Side-chain recognition between a minibinder and an HNH nuclease domain-containing protein

The target is an HNH nuclease domain-containing protein from Actinomycetes.

Target sequence: MISGPLRRALELRDKGCAFPGCDRPPRWCHGHHIVSWADGGPTTLDNSVMLCGYHHRLIHRGHWTVRIAVDGMPEFIPPAYVDLERRPRRNTYHHRE

Starting binder sequence: LKSLSEYGYSMSEQRRVIKRLVRETRGDDEATVEAAHRFWRSRGAYPSLRSVLELWVSVMDDQ

Structure prediction before any mutation:
Amino acid sequence: MISGPLRRALELRDKGCAFPGCDRPPRWCHGHHIVSWADGGPTTLDNSVMLCGYHHRLIHRGHWTVRIAVDGMPEFIPPAYVDLERRPRRNTYHHRE
Amino acid sequence: LKSLSEYGYSMSEQRRVIKRLVRETRGDDEATVEAAHRFWRSRGAYPSLRSVLELWVSVMDDQ
Repeated sequence: MISGPLRRALELRDKGCAFPGCDRPPRWCHGHHIVSWADGGPTTLDNSVMLCGYHHRLIHRGHWTVRIAVDGMPEFIPPAYVDLERRPRRNTYHHRE
Repeated sequence: LKSLSEYGYSMSEQRRVIKRLVRETRGDDEATVEAAHRFWRSRGAYPSLRSVLELWVSVMDDQ
């Protein structure tokens, strides 16, 4: 479980569900480990992303790849059946100007 | 993307700035992070959001 100051830092970075196009506010979201805790993934800002319940289940299915990009922001790589070129996508809803 | 240490600020200086800003903003997390960016940018340092958040988390975890 991601809580305390780290949860708050995720709220300040992601401002809601980080999945591309999603508008869910932080209260609908949990912190998700990019590398799972069970696989040794650390509980850190660089291994965490904010996701709503729907997109948390979507990512858990394993077809999308999620990572923290070099600039520190989350990005999502679609499976080929969504985008043949598998171009990374970011949430632009929460990061207006 | 230079860290504040690469700009010449020691960790103790960085933490002191954050602690002062937490006090000045009365613990408002968003205001503190914004104030930290203004503080360093006015002095010619341009820390990333990642750097400021990591520093802030480390300060808050010590309390």

All structures and binding outcomes described here are computational predictions, and none has been measured.

The first variant changes Leu49 to Lys in the binder's third helix and is expected to be a weaker binder than the starting design, which serves as the reference. Leu49 only grazes target Arg13. A lysine would bring positive charge near that arginine, but the mutant cannot be placed reliably on the target, so repulsion is only a possible explanation.

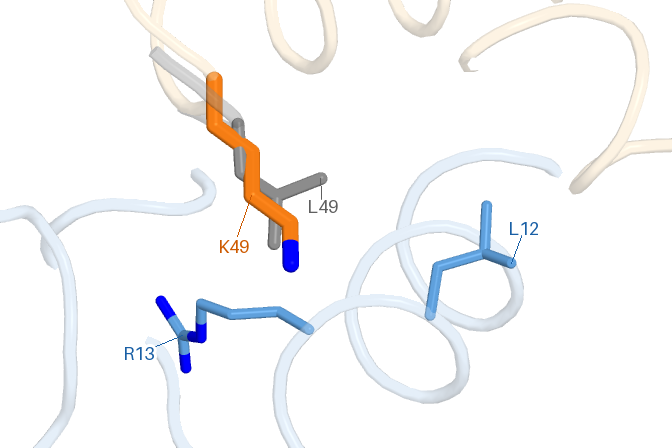
Binder Leu49 to Lys near target Leu12 and Arg13, with the old side chain in gray, the new one in orange and target residues in blue. In every panel, a dashed line is a polar contact in that particular model; only those that persist from model to model count as bonds in the text.

Combining Asp29 to Glu, Arg50 to Asp and Leu53 to Trp also weakens predicted binding. In the reference, Asp29 in the second helix forms a salt bridge with target Arg8. In the third helix, Arg50 pairs with target Asp46, and Leu53 nestles among target Ala9, Leu12, Arg13 and Leu45. No dependable complex emerges for the variant. Tryptophan may be too bulky and the new aspartate may repel Asp46, but the effects cannot be separated.

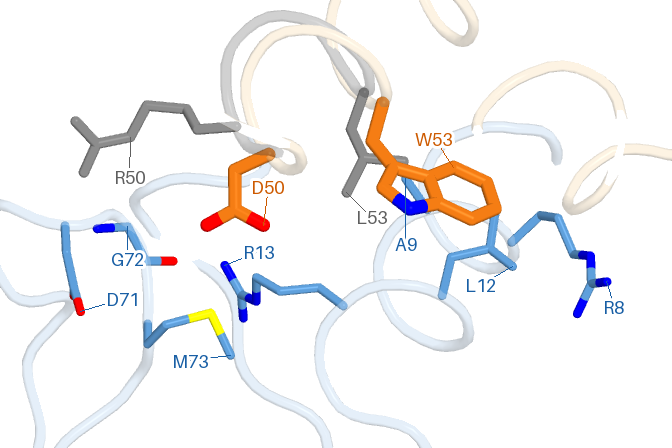
Binder Leu53 to Trp and Arg50 to Asp, overlaid on the reference pose, with target residues including Ala9, Leu12, Arg13 and Asp71.

A variant with Leu1 to Ala, Glu30 to Arg, Leu53 to Gly and Glu54 to Gln is expected to be a weaker binder, and its placement is uncertain. Glycine removes the broadly contacting side chain at binder position 53 and tends to destabilize helices. That is a plausible cause, although the variant also replaces Glu30, which rests against target Leu12.

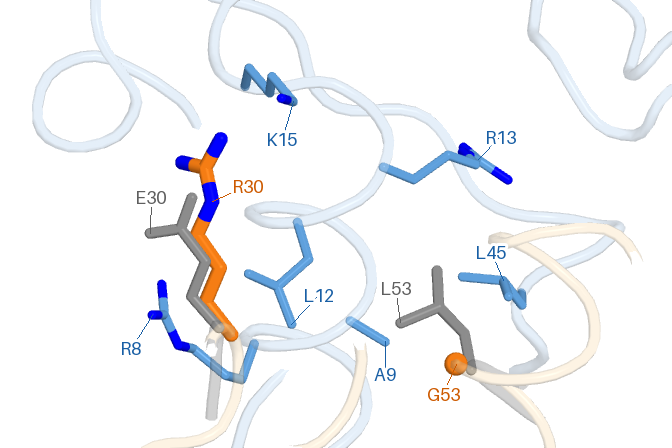
Binder Leu53 to Gly and Glu30 to Arg, overlaid on the reference pose, with target residues including Ala9, Leu12, Arg13 and Leu45.

Leu49 to Glu, Leu53 to Phe, Glu54 to Val and Asp61 to Glu, all in the third helix, together lower the predicted affinity. Valine removes an acid lying close to target Asp46, but it suits helices less well, and a rigid phenyl ring may fit poorly where Leu53 sat. Without a trustworthy model of the complex, both ideas remain conjecture.

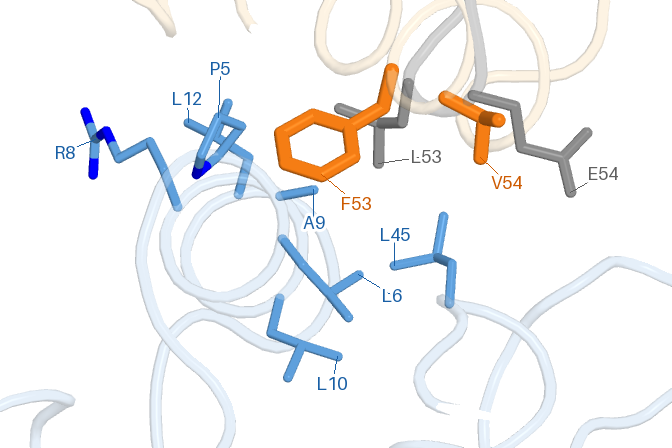
Binder Leu53 to Phe and Glu54 to Val, overlaid on the reference pose, with target residues including Leu6, Ala9, Leu12 and Leu45.

Changing Val33 to Trp in the second helix is expected to give a weaker binder. The valine makes only glancing contact with target Leu12, and the mutant finds no well-defined position on the target. Light contact need not mean spare room, and the large indole ring may crowd the interface.

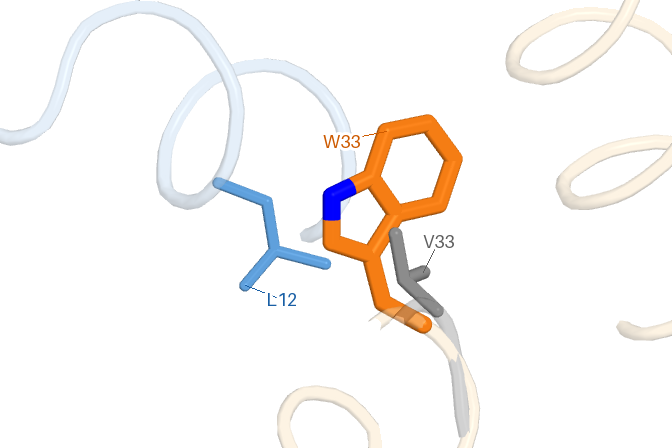
Binder Val33 to Trp, overlaid on the reference pose, beside target Leu12.

With Glu30 to Lys alone, predicted binding is again weaker, so the starting design remains the reference. Glu30 lies in the second helix against target Leu12, on a target helix that also carries Arg8 and Arg13. Reversing the charge may be unfavorable near these basic residues, although the mutant complex is too uncertain to show this.

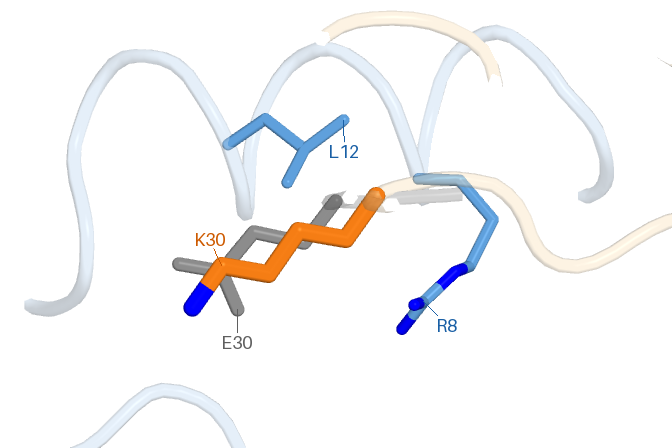
Binder Glu30 to Lys with target Arg8 and Leu12.

Arg50 to Asn is expected to make a stronger binder, and this variant becomes the reference. The arginine forms a salt bridge with target Asp46 and hydrogen bonds to the backbone of target Ala69 and Val70. Asparagine instead hydrogen bonds to target Arg13 and lies against Gly72, while binder Glu54 gains contact with target Leu45. The shorter, neutral side chain may let the helix settle more snugly, outweighing the lost ion pair.

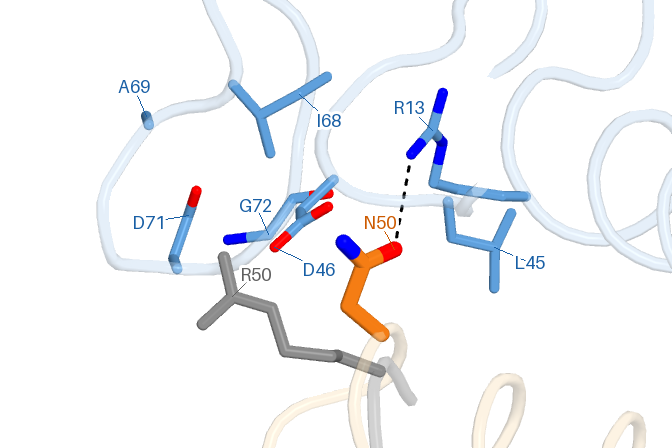
Binder Arg50 to Asn with target residues including Arg13, Leu45, Asp46, Ala69 and Gly72.

Ser48 to Thr, in the loop before the third helix, strengthens predicted binding and is carried forward. Serine scarcely reaches target Asp71, whereas threonine sits against it. The added methyl group probably fills a small gap while the hydroxyl preserves the position's polar character.

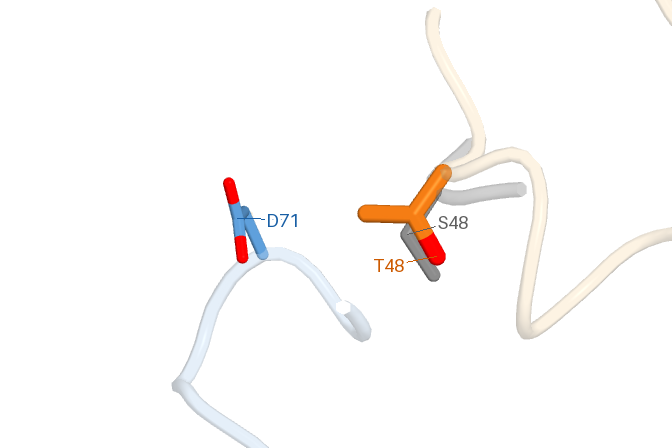
Binder Ser48 to Thr beside target Asp71.

The combination of Leu1 to Arg, Trp56 to Thr, Val57 to Ala and Asp61 to Ile is expected to be a much weaker binder than the new reference. Binder Trp56 ordinarily covers target Pro5 and Arg8, and Val57 also meets Pro5, while Leu1 and Asp61 make only marginal contacts. The variant yields no reliable complex. Loss of nonpolar surface around the proline ring is a likely reason, but no mutation is isolated.

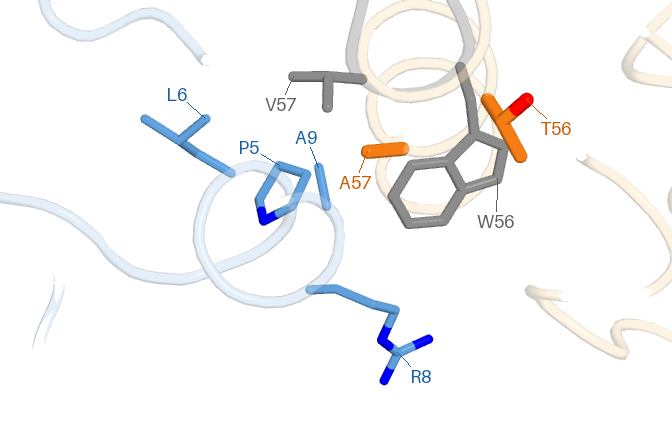
Binder Val57 to Ala and Trp56 to Thr with target Pro5, Leu6, Arg8 and Ala9.

Glu30 to Ala, Val33 to Ala, Leu53 to Ala and Met60 to Gln together cause a large fall in predicted affinity, leaving the binding mode unresolved. The alanines trim the binder side chains around target Leu12, and glutamine puts a polar amide where methionine met target Pro5. The result is consistent with a need for nonpolar packing on this target helix.

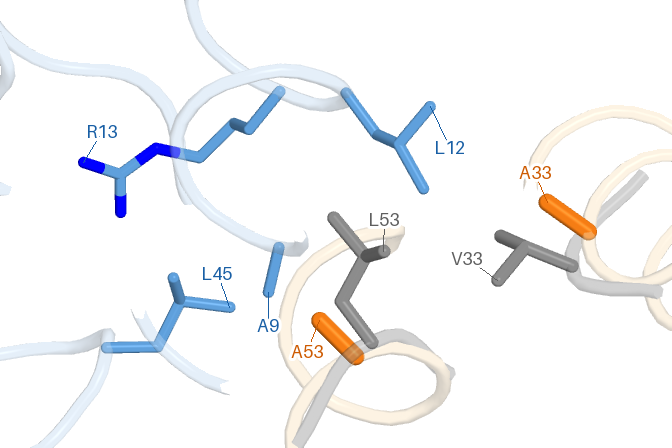
Binder Leu53 to Ala and Val33 to Ala, overlaid on the reference pose, with target Ala9, Leu12, Arg13 and Leu45.

Glu30 to Lys, now made in the reference containing Thr48 and Asn50, is once more expected to give a weaker binder and is not kept. Here lysine is modelled against target Leu12, just as glutamate is. The contacts therefore do not explain the loss, which may reflect longer-range electrostatics.

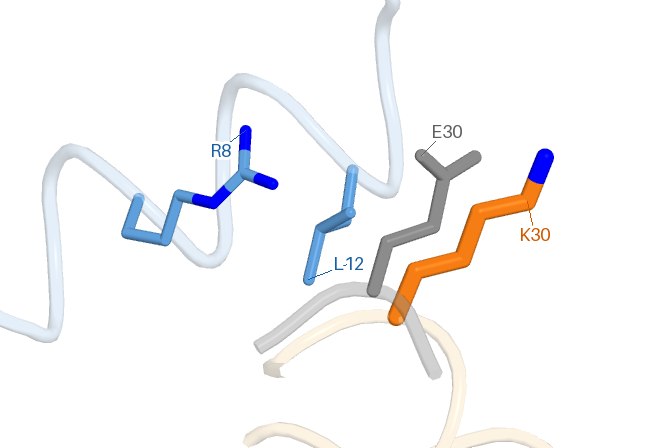
Binder Glu30 to Lys beside target Arg8 and Leu12.

The next variant carries Lys19 to Arg, His37 to Leu, Thr48 to Ser and Asp61 to Glu, and it is predicted to bind more weakly. Binder positions 19 and 37, in the first and second helices, have no persistent target contact before or after. Glu61 gains packing against target Pro5, while Ser48 gives up the contact with target Asp71. The reversion is a reasonable suspect, given the earlier comparison of serine and threonine alone.

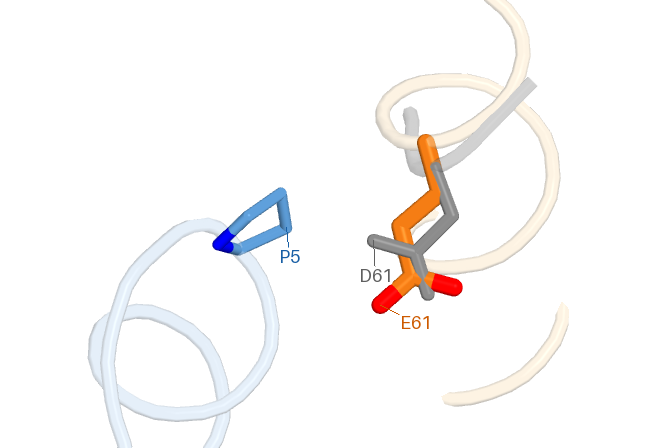
Binder Asp61 to Glu beside target Pro5.

Glu30 to Lys, Leu49 to Lys and Glu54 to Lys together are expected to produce a stronger binder, and all three enter the reference. Lys30 still meets target Leu12, and position 49 has no stable contact with either side chain. Lys54 keeps the packing against target Leu45 and replaces a like-charge encounter with target Asp46 by a salt bridge. Elsewhere, binder Trp56 gains target Ala9, Asn50 loses its contacts with target Arg13 and Leu45, and Val57 loses target Pro5. Since the other two mutations were unfavorable singly, Lys54 is the likeliest source of the gain, although it is not tested alone.

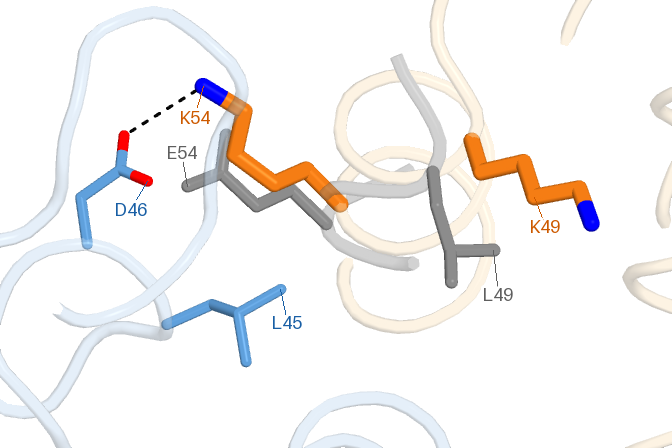
Binder Glu54 to Lys and Leu49 to Lys with target Leu45 and Asp46.

Mutating Ser51 to Glu in the third helix reduces predicted affinity, and serine stays. Neither side chain holds a contact with the target, so the effect appears indirect. Binder Asp29 gains packing against target Leu12, and binder Lys49 hydrogen bonds to the Leu12 backbone while approaching the like-charged target Lys15. Binder Trp56 loses target Ala9. These mixed shifts offer no clear cause.

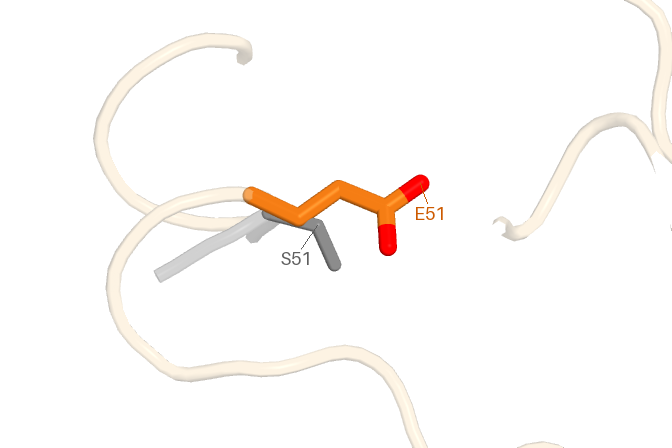
Binder Ser51 to Glu, with no target residue near enough to be drawn.

A variant with Asp28 to Asn, His37 to Leu, Trp40 to Phe and Asp61 to Glu is expected to be a stronger binder and becomes the reference. Position 28 in a loop and positions 37 and 40 in the second helix make no lasting target contact. The longer Glu61 lies against target Pro5, which aspartate only brushes, and binder Lys49 gains a hydrogen bond to the backbone of target Leu12 while nearing Lys15. Leu37, Glu61 and this Lys49 arrangement have all appeared in unfavorable variants, so none can be given the credit.

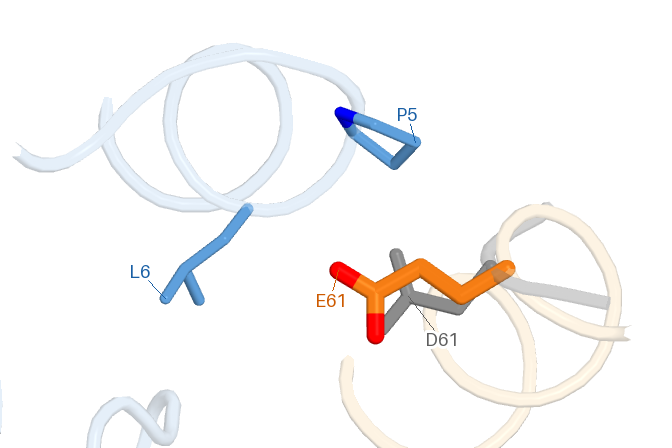
Binder Asp61 to Glu with target Pro5 and Leu6.

Leu55 to Val, in the third helix, raises the predicted affinity and is retained. Neither residue engages the target consistently, so direct contacts do not account for the gain. The smaller, branched side chain might adjust how the binder's own helices fit together.

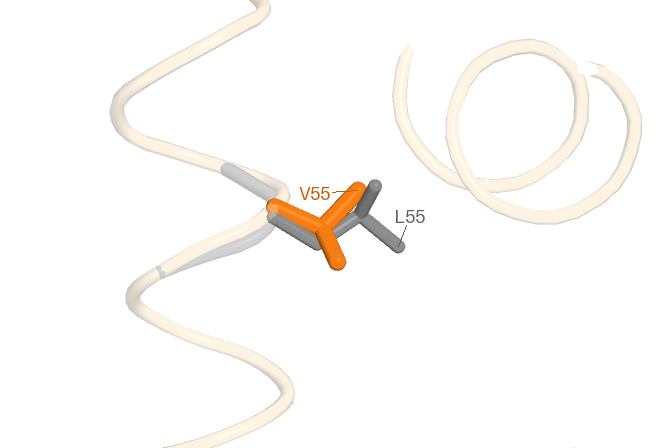
Binder Leu55 to Val, with no target residue close enough to be shown.

This last variant is the best overall and is expected to be a much stronger binder than the starting design. It carries Asp28 to Asn, Glu30 to Lys, His37 to Leu, Trp40 to Phe, Ser48 to Thr, Leu49 to Lys, Arg50 to Asn, Glu54 to Lys, Leu55 to Val and Asp61 to Glu, and its interface is predicted with confidence.

Final binder sequence: LKSLSEYGYSMSEQRRVIKRLVRETRGNDKATVEAALRFFRSRGAYPTKNSVLKVWVSVMEDQ

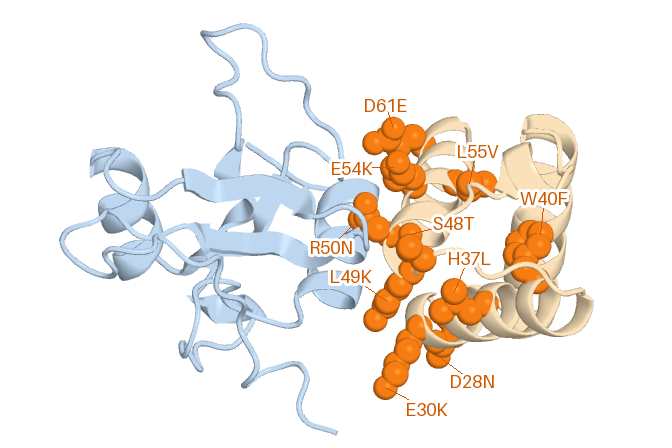
The whole final complex, with the target in pale blue, the binder in pale orange and side chains that differ from the start as orange spheres.

The predictions favor a binder whose third helix presents a nonpolar face to the target. Leu53 sits among target Ala9, Leu12, Arg13 and Leu45, Trp56 covers target Pro5, Arg8 and Ala9, and Val57, Met60 and Glu61 gather around Pro5. From the second helix, Asp29 pairs with target Arg8, and a long side chain at position 30 rests on target Leu12.

Toward the target's loops, the predictions favor threonine at binder position 48 against Asp71, a compact amide at 50, and probably a positive charge at 54 opposite Asp46. In the final model, Asn50 hydrogen bonds to target Arg13 and Asp46 and contacts Leu45 and Gly72. The predictions disfavor tryptophan at 33, glutamate at 51, and lysine introduced alone at 30 or 49. Replacing Leu53 or stripping the nonpolar cover from target Pro5 also appears best avoided, although that evidence comes entirely from variants with several mutations.